Editing a minibinder against the Deinococcus ribonuclease VapC

The target, VapC (possibly a single domain of it): MLTVFDTSAIVAALTRNHPRFLWADEQVTAADQPALCAHSLAESYAVMTGHPQLRYPPAQVREVLERLSQTWTVLPLTPADYLDAATRCRDLGLQGGAIYDTLIAQAALRASAQGLVTLNAKHFRRLGPDVEVLVRSPEV

The starting binder, 93 residues long: GRTLTEEEAREIVKKMSKEEKEEIVSLYNEGKSPREILARAIAIDRKHGGKLNIEEFTEEEIKDAVNEIMDALAYSSEFFADNFESVYEKLSQ

Co-folded model of the target and the binder:
């Protein structure tokens, strides 16, 4: 059974001093088959190298992403997946960056994932009841 | 009822010292109750002129406020400035 992690959960699980590290690490450890959407590789690179509070060296981030892609299941995306995400966002009245979360959520649904682990639960719950039931977050 | 907004949580956390931020994270990681965590955050905020009163929050609003405070803490440079060797070591295991 796949458990899909979004970028926020991946970064938290990889950052020992992250306030949510212990929770995220437990999610990774408990997952039978941890997975990520292919989009999350690009998003993780952008966050880890570009976020003012991280600014990890690009070469080292590339190595981390390579290791991640070798040890976790990476869910591929096709042009149809992007159009399907746009359709869902349109039907829900969502705009802008919501499409990126929708790509991740739909990849999880297509893979029949048992869970979608994220620190940004509200971003995913708004994507529909089929997504909402998958969301796992550190909210108390 | 009192809803703590994302903006209010960030302002509360911005005023915290490094030690105060670490204290809140520790309470959270030790599994202290949401009320206990929020009560401490409010006490810290009052030292910096804050006016929040925990008695105005329902139990659900307390949980929501703790979640907003933990999200705000994730923006703090003290917690994101982890060294890359730590990240790499995690994946090597």
């Amino acid at each position: 059974m796949l458990t899909v992690f979004d970028t926020s959960a991946i970064v938290a699980a990889l950052t020992r001093n992250h306030p949510r590290f212990l929770w995220a690490d437990e999610q990774v450890t408990a997952a039978d088959q941890p997975a990520l959407c292919a989009h999350s590789l690009a998003e993780s690179y952008a966050v880890m190298t570009g976020h003012p509070q991280l600014r990890y060296p690009p070469a080292q981030v590339r190595e981390v992403l390579e290791r991640l892609s070798q040890t976790w299941t990476v869910l591929p995306l096709t042009p149809a997946d992007y159009l399907d995400a746009a359709t869902r966002c349109r039907d829900l009245g969502l705009q802008g960056g919501a499409i990126y979360d929708t790509l991740i959520a739909q990849a999880a649904l297509r893979a029949s994932a048992q869970g979608l682990v994220t620190l940004n639960a509200k971003h995913f719950r708004r994507l529909g009841p089929d997504v909402e039931v998958l969301v796992r977050s550190p909210e108390v | 009822g009192r809803t703590l907004t994302e903006e209010e949580a960030r302002e509360i956390v911005k005023k915290m010292s490094k030690e105060e931020k670490e204290e809140i994270v520790s309470l959270y990681n030790e599994g202290k109750s949401p009320r206990e965590i929020l009560a401490r955050a409010i006490a810290i905020d009052r030292k910096h002129g804050g006016k929040l009163n925990i008695e105005e929050f329902t139990e659900e609003e307390i949980k929501d406020a703790v979640n907003e405070i933990m999200d705000a803490l994730a923006y703090s440079s003290e917690f994101f400035a982890d060294n890359f060797e730590s990240v790499y070591e995690k994946l090597s295991q």

The site had three parts. Binder helices 2 and 4 gathered around the target's P19, R20 and C-terminal V140. The following binder loop lay across target N17, H18 and Q53 to Y56, and helix 5 covered a hydrophobic patch around target L14 and V64.

All structures and binding effects here were computed, and confirming them would take experiments. Each mutant was compared with its parent, the best design up to that point. Edits always refer to the binder.

1. F80→S, Y88→I, S92→A. Loop residue F80 had rested on target H18, Q53 and L54, while Y88 and S92 in helix 5 grazed target R67. With these edits applied, binding was predicted to strengthen, and the mutant became the parent. S80 hydrogen-bonded through its backbone to target Y56, and I88 settled against target E63 and V64. Isoleucine may have fitted that surface better than a bulky tyrosine.

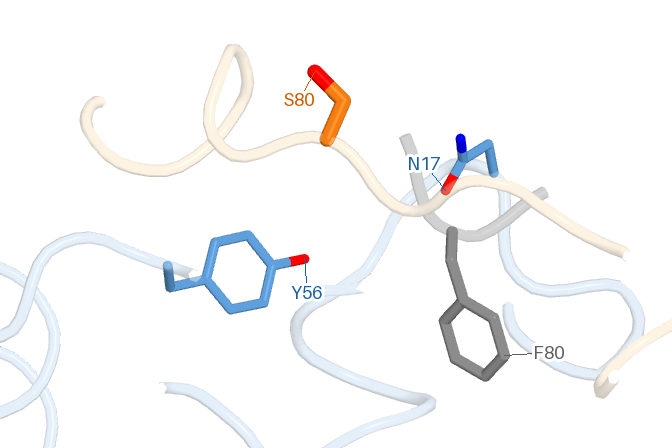
F80→S by target N17 and Y56, old binder overlaid on the new pose (old side chain gray, new orange, target blue). Here and below, any dashes link polar atoms that lie close in one sampled model; the text counts only contacts that most of the models share.

2. T3→K, F79→R. T3 had no lasting contact, and loop residue F79 lay against target T15, H18 and L54. This variant probably bound better, according to the prediction, and was carried forward. R79 stretched along target T15, L54 and Y56 and hydrogen-bonded to the target N17 backbone, while K3 stayed uninvolved. Arginine's greasy stem and polar tip plausibly suited this mixed surface.

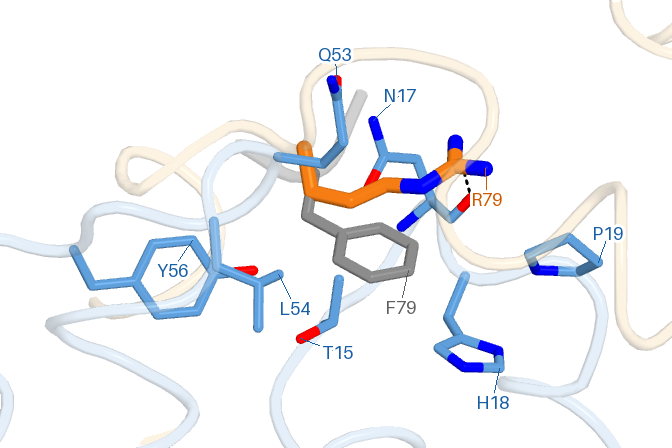
F79→R among target T15, N17, L54 and Y56.

3. Y28→Q, E68→D, K90→R. Y28 in helix 2 had touched target R20 and V140 and hydrogen-bonded to the target P138 backbone; E68 and K90 formed salt bridges with target K122 and D25. What these edits did, basically, was cut predicted binding sharply. No reliable pose emerged, but losing the ring beside the target's tail was a plausible cause.

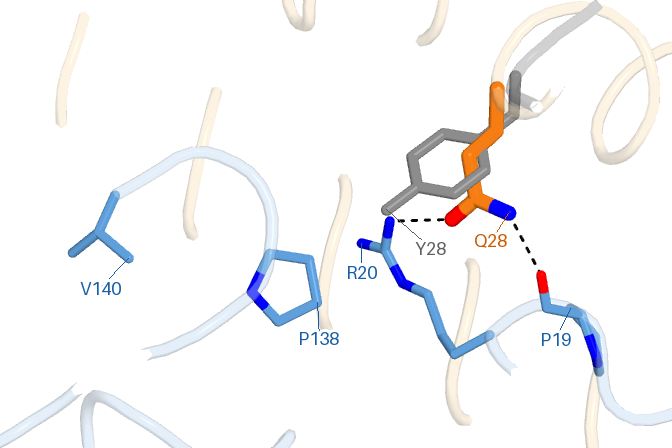
Y28→Q near target R20, P138 and V140.

4. K63→M, D71→Y, S77→A, F84→Y. In helix 4, K63 had leaned on target V140 and D71 paired with target R20. In the loop, S77 brushed target Q53 and F84 covered target Y56 and V64. As for this set, the binder ended up far worse in the prediction, with no dependable placement. Removing the charge opposite target R20 may have contributed.

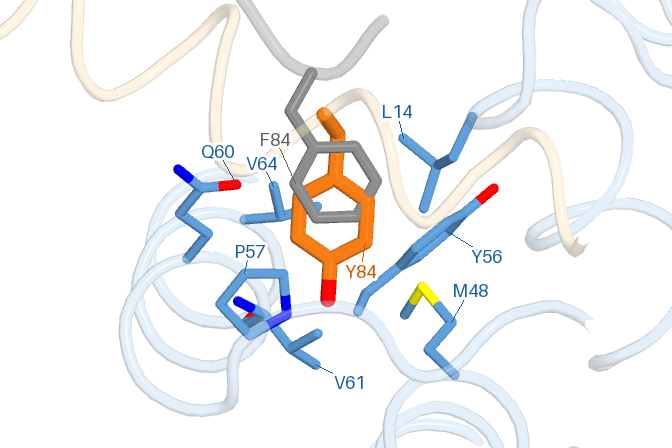
F84→Y overlaid on the parent's pose, near target Y56, Q60 and V64.

5. R79→F, N83→H, S86→D, L91→I. R79 had spanned target T15, N17, L54 and Y56, N83 and S86 sat by target R16, and L91 touched target R67 and L68. Predicted consequence: strengthened binding, and a new parent. F79 added target H18 and P19 to its neighbours, while I91 met target L14, V28 and L68 and bonded through its backbone to target W72. Better hydrophobic burial was a likely reason, though the reverse swap at 79 had also accompanied a gain.

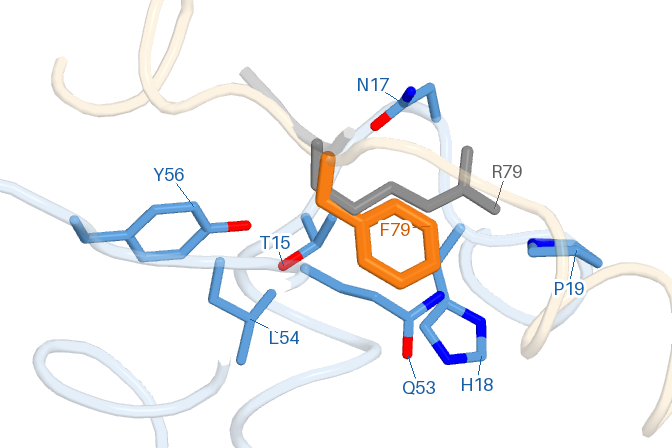
R79→F among target H18, P19, L54 and Y56.

6. N29→Q, F79→Q. N29 in helix 2 had touched target L22, and F79 bridged the target loops carrying H18 and L54. When both edits were applied, modelled binding weakened greatly. Q29 kept its contact and added a hydrogen bond to the target P19 backbone, but Q79 let go of target N17, H18 and P19. Glutamine perhaps covered too little of a surface that phenylalanine and arginine could both span.

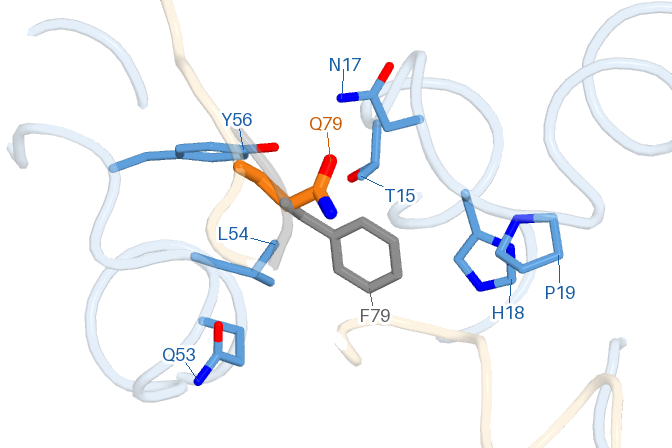
F79→Q beside target N17, H18, P19 and L54.

7. K63→H, L73→V, H83→E, I88→E. The old residues had contacted target V140, P19, R16 and V64, respectively. The variant probably bound worse, going by the model. H63 and E83 gained hydrogen bonds to target V140 and N17, but E88 landed close to target E63. Repulsion between those carboxylates could have outweighed the gains.

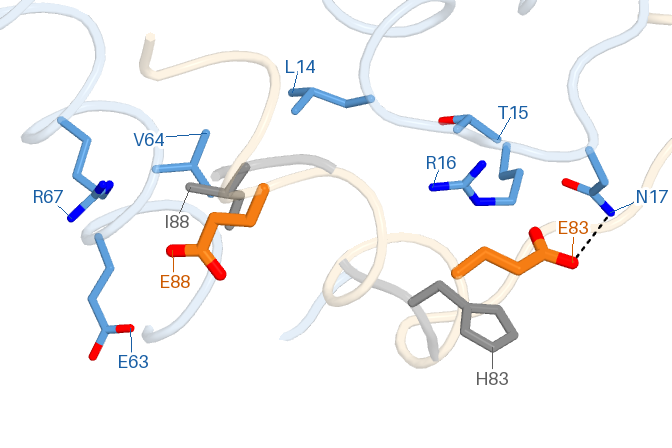
I88→E and H83→E with target R16, N17, E63 and V64.

8. Y28→I, M70→R, D71→W, E89→Q. Y28, M70 and D71 had surrounded target R20, while E89 skimmed target R67. What this did, basically, was reduce computed binding severely, leaving no trustworthy pose. Removing an acid and adding a positive charge beside a target arginine was presumably unfavorable.

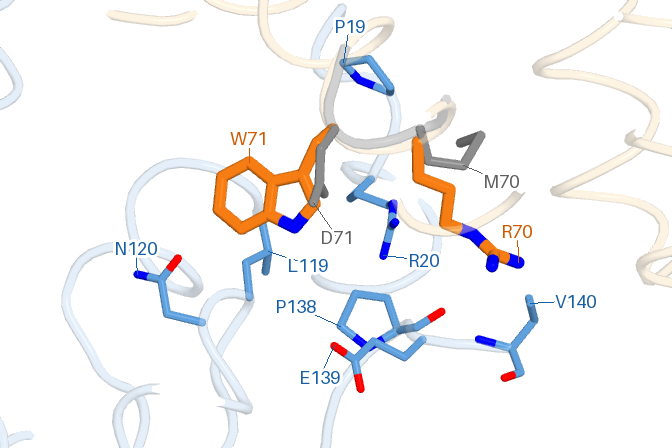
D71→W and M70→R overlaid on the parent's pose, near target P19 and R20.

9. D71→N, A72→S, S80→F, I91→L. D71 had paired with target R20, A72 had no steady partner, S80 grazed target N17 and Y56, and I91 sat on target L14, V28 and L68. Here the binder ended up with much poorer predicted binding and no clear docking. Asparagine kept aspartate's size but not its charge, so the salt bridge was again a suspect.

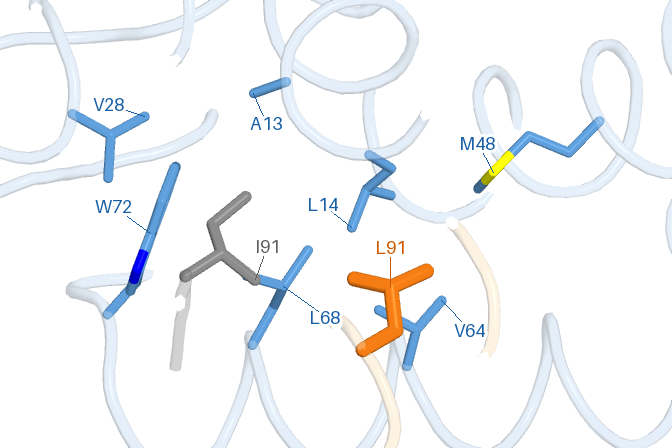
I91→L overlaid on the parent's pose, among target L14, V28 and L68.

10. N67→D, M70→S, F79→W, V87→A. N67 had touched target E139 and hydrogen-bonded to the target V140 backbone. M70 and F79 both met target P19, and V87 lay on target L14 and F21. Expected consequence: greatly weakened binding. With no credible pose, possible causes included an acid facing the target's acidic tail, lost packing at 70 and 87, and an oversized ring at 79.

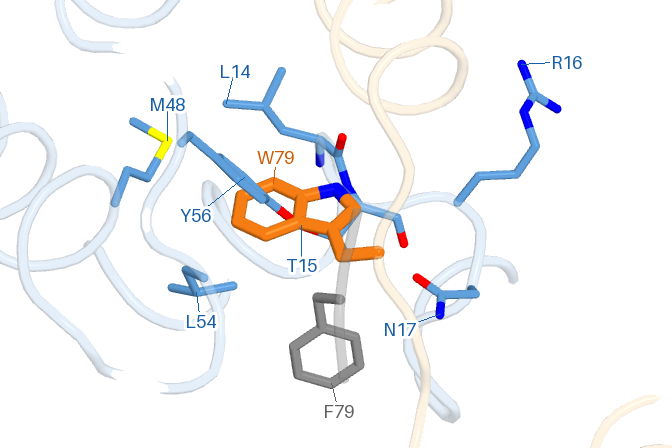
F79→W overlaid on the parent's pose, near target T15, L54 and Y56.

11. Y28→F, K63→R, A81→I, E89→A. Y28 had hydrogen-bonded to the target P138 backbone, K63 and A81 touched target V140 and Y56, and E89 just reached target R67. With these edits, binding was expected to weaken sharply. F28 still met the target's tail but had no hydroxyl to donate, and the binder loop lost backbone hydrogen bonds to target Q53. Either loss could have mattered.

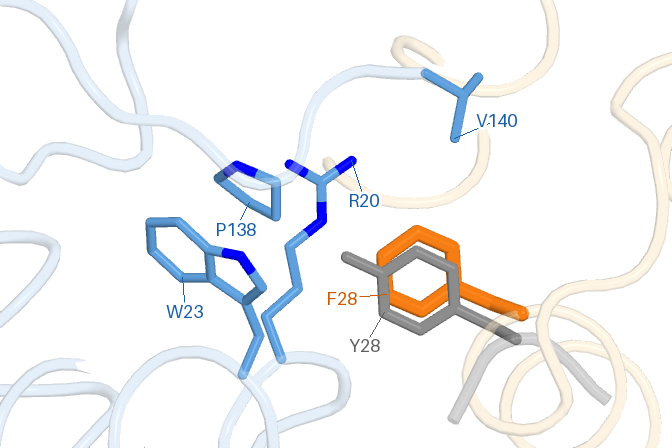
Y28→F beside target R20, P138 and V140.

12. E61→D, E68→D, F84→T. Neither helix 4 glutamate had a lasting contact in this parent, whereas F84 covered target L14, Y56, Q60 and V64. The variant probably bound far worse, as modelled. T84 hydrogen-bonded to target R16 and D68 paired with target K122, but binder Y28, N29 and N67 lost contacts with target P138, L22 and E139. That suggested a costly shift of helices 2 and 4.

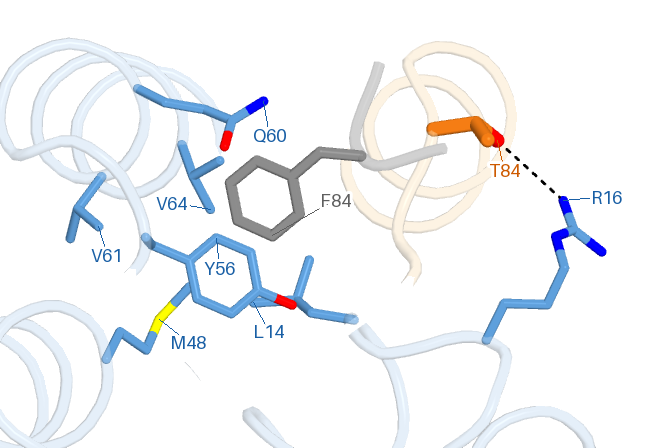
F84→T with target L14, R16, Y56 and V64.

13. N29→M, V66→A, A74→E. These residues had rested on target L22, V140 and P19, respectively. What the edits did, basically, was slash predicted binding, and the pose was left uncertain. Alanine may have left target V140 poorly covered, or glutamate may have crowded target P19.

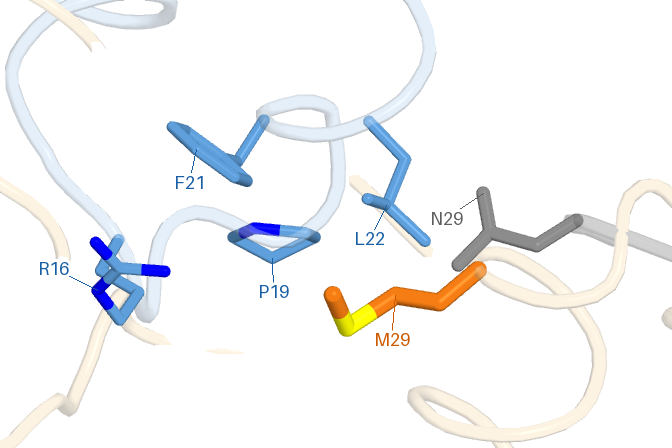
N29→M overlaid on the parent's pose, near target P19 and L22.

14. N67→D, I91→L. N67 had held target E139 and V140, and I91 nestled against target L14, V28 and L68. As for this pair, the binder ended up binding far worse in the model, without a convincing pose. Charge repulsion at the target's tail seemed the likelier cause, since earlier parents had carried L91, but neither edit was tested alone.

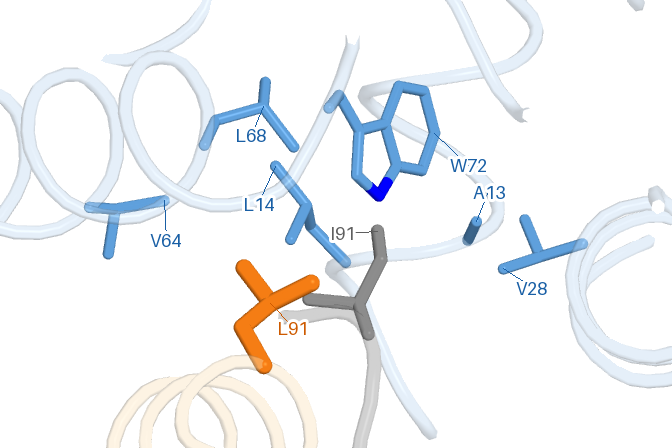
I91→L with target L14, V28, L68 and W72.

15. K21→A, R35→K, A72→S, F84→T. Only F84 had steady contacts, on target L14, Y56, Q60 and V64. Computed consequence: strengthened binding, so this became the parent. T84 merely brushed target R16, but binder Y75 now hydrogen-bonded to target H18 and binder H83 lay against target Y56 and P57. A rearranged loop may have helped, though the contacts did not explain why F84→T fared so differently in mutant 12.

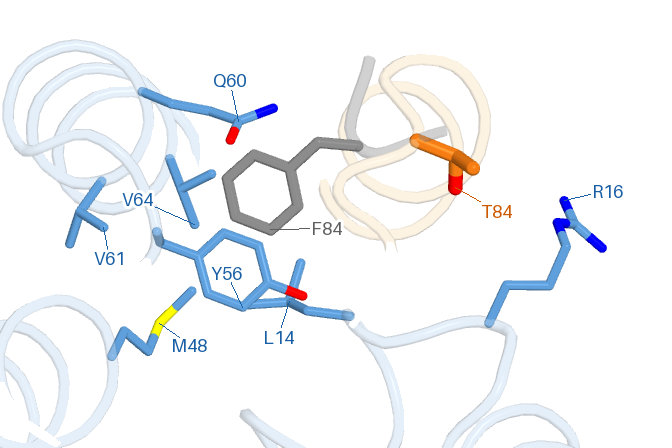
F84→T near target R16, Y56, Q60 and V64.

16. N67→D, M70→S, D82→E, H83→L. N67 had held the target's tail and M70 covered target P19 and R20. In the loop, D82 hydrogen-bonded to the target backbone at R16 and N17, and H83 did so at L54. When these edits were applied, predicted binding fell steeply and no pose could be trusted. Besides the recurring acid at 67, a longer side chain at 82 and a nonpolar one at 83 might have broken the loop's bonds.

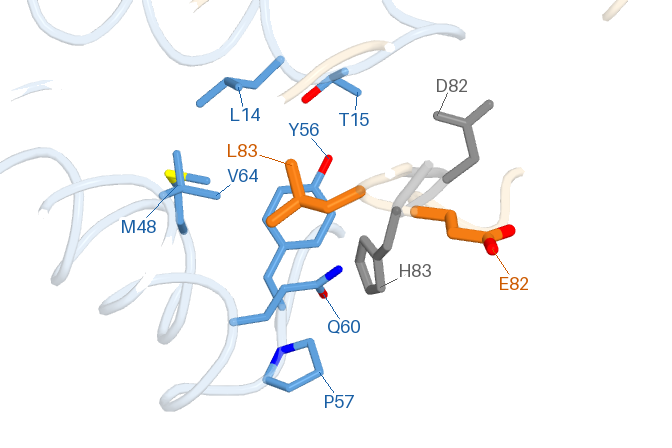
H83→L and D82→E near target T15, Y56, P57 and Q60.

17. A21→K, S77→I, A81→P, H83→N. A21 had no steady partner, S77 grazed target Q53, A81 paired backbones with that same residue, and H83 lay on target Y56 and P57. This variant probably bound much worse, by the prediction. I77 reached target P19 and P81 met target Y56 and P57, but N83 only skimmed target R16 and binder Y75 left target H18. Proline, rigid and lacking an amide hydrogen, may have disrupted the loop's pairing.

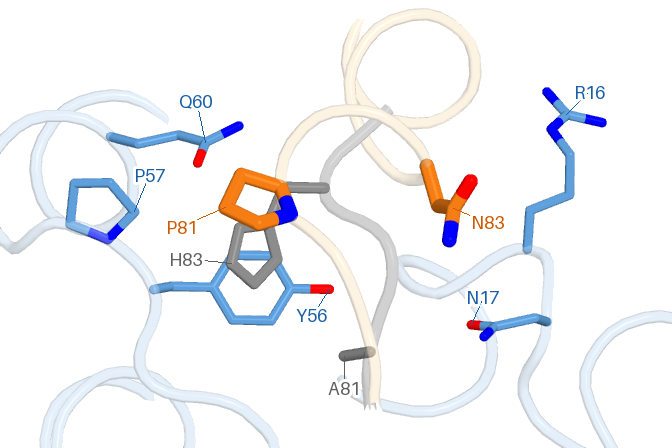
A81→P and H83→N by target R16, Y56 and P57, old binder overlaid on the new pose.

18. E78→H, D82→L, T84→E, I91→N. E78 and T84 had made little or no contact, D82 bonded to target R16 and N17, and I91 touched target A13, L14 and W72. What this set did, basically, was reduce modelled binding drastically. L82 touched only target Y56, and N91 kept only target A13, with a new hydrogen bond. Both edits likely mismatched their surroundings, putting grease at a polar site and an amide on a hydrophobic one.

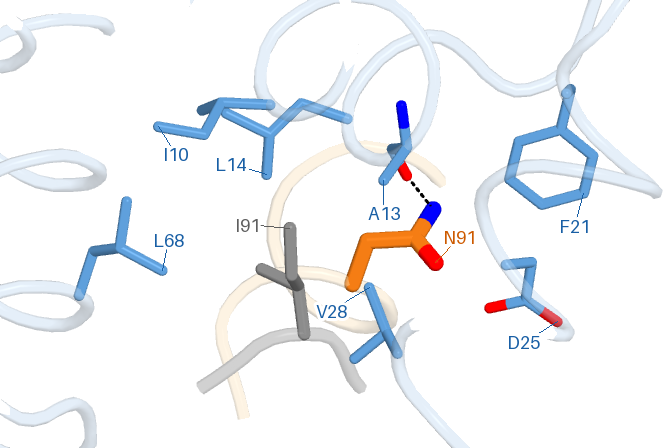
I91→N among target A13, L14, V28 and L68.

The best design was mutant 15, which built on mutants 1, 2 and 5 and was predicted to bind far better than the start. Its net edits were T3→K, K21→A, R35→K, A72→S, F80→S, N83→H, F84→T, S86→D, Y88→I, L91→I and S92→A.

Its sequence: GRKLTEEEAREIVKKMSKEEAEEIVSLYNEGKSPKEILARAIAIDRKHGGKLNIEEFTEEEIKDAVNEIMDSLAYSSEFSADHTEDVIEKIAQ

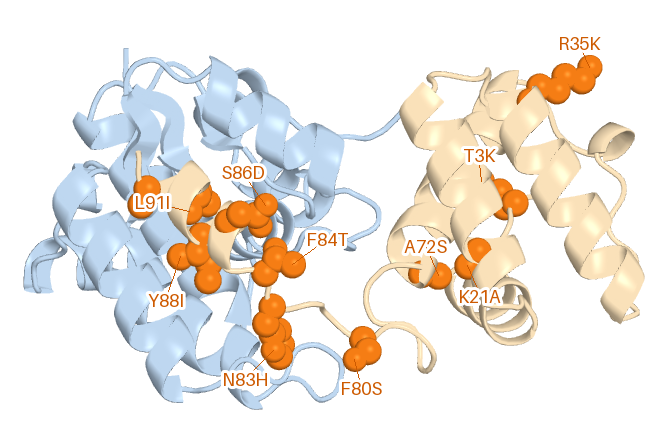
The final complex, target pale blue and binder pale orange, with side chains that differ from the start as orange spheres.

Every mutant combined edits, so preferences at single positions remained inferences. Around the target's R20 and tail, the predictions favored tyrosine at binder position 28, a neutral amide at 67, an acid at 71, and hydrophobic side chains at 66 and 70. In the binder loop they favored phenylalanine or arginine at 79, small residues at 74, 80 and 81, and hydrogen bonding from Y75, D82 and H83. On helix 5 they favored branched hydrophobics at 87, 88 and 91, facing target L14 and V64. They argued against acids near target E63 or E139, losing the charge that paired with target R20, proline at binder position 81, and a polar residue at 91.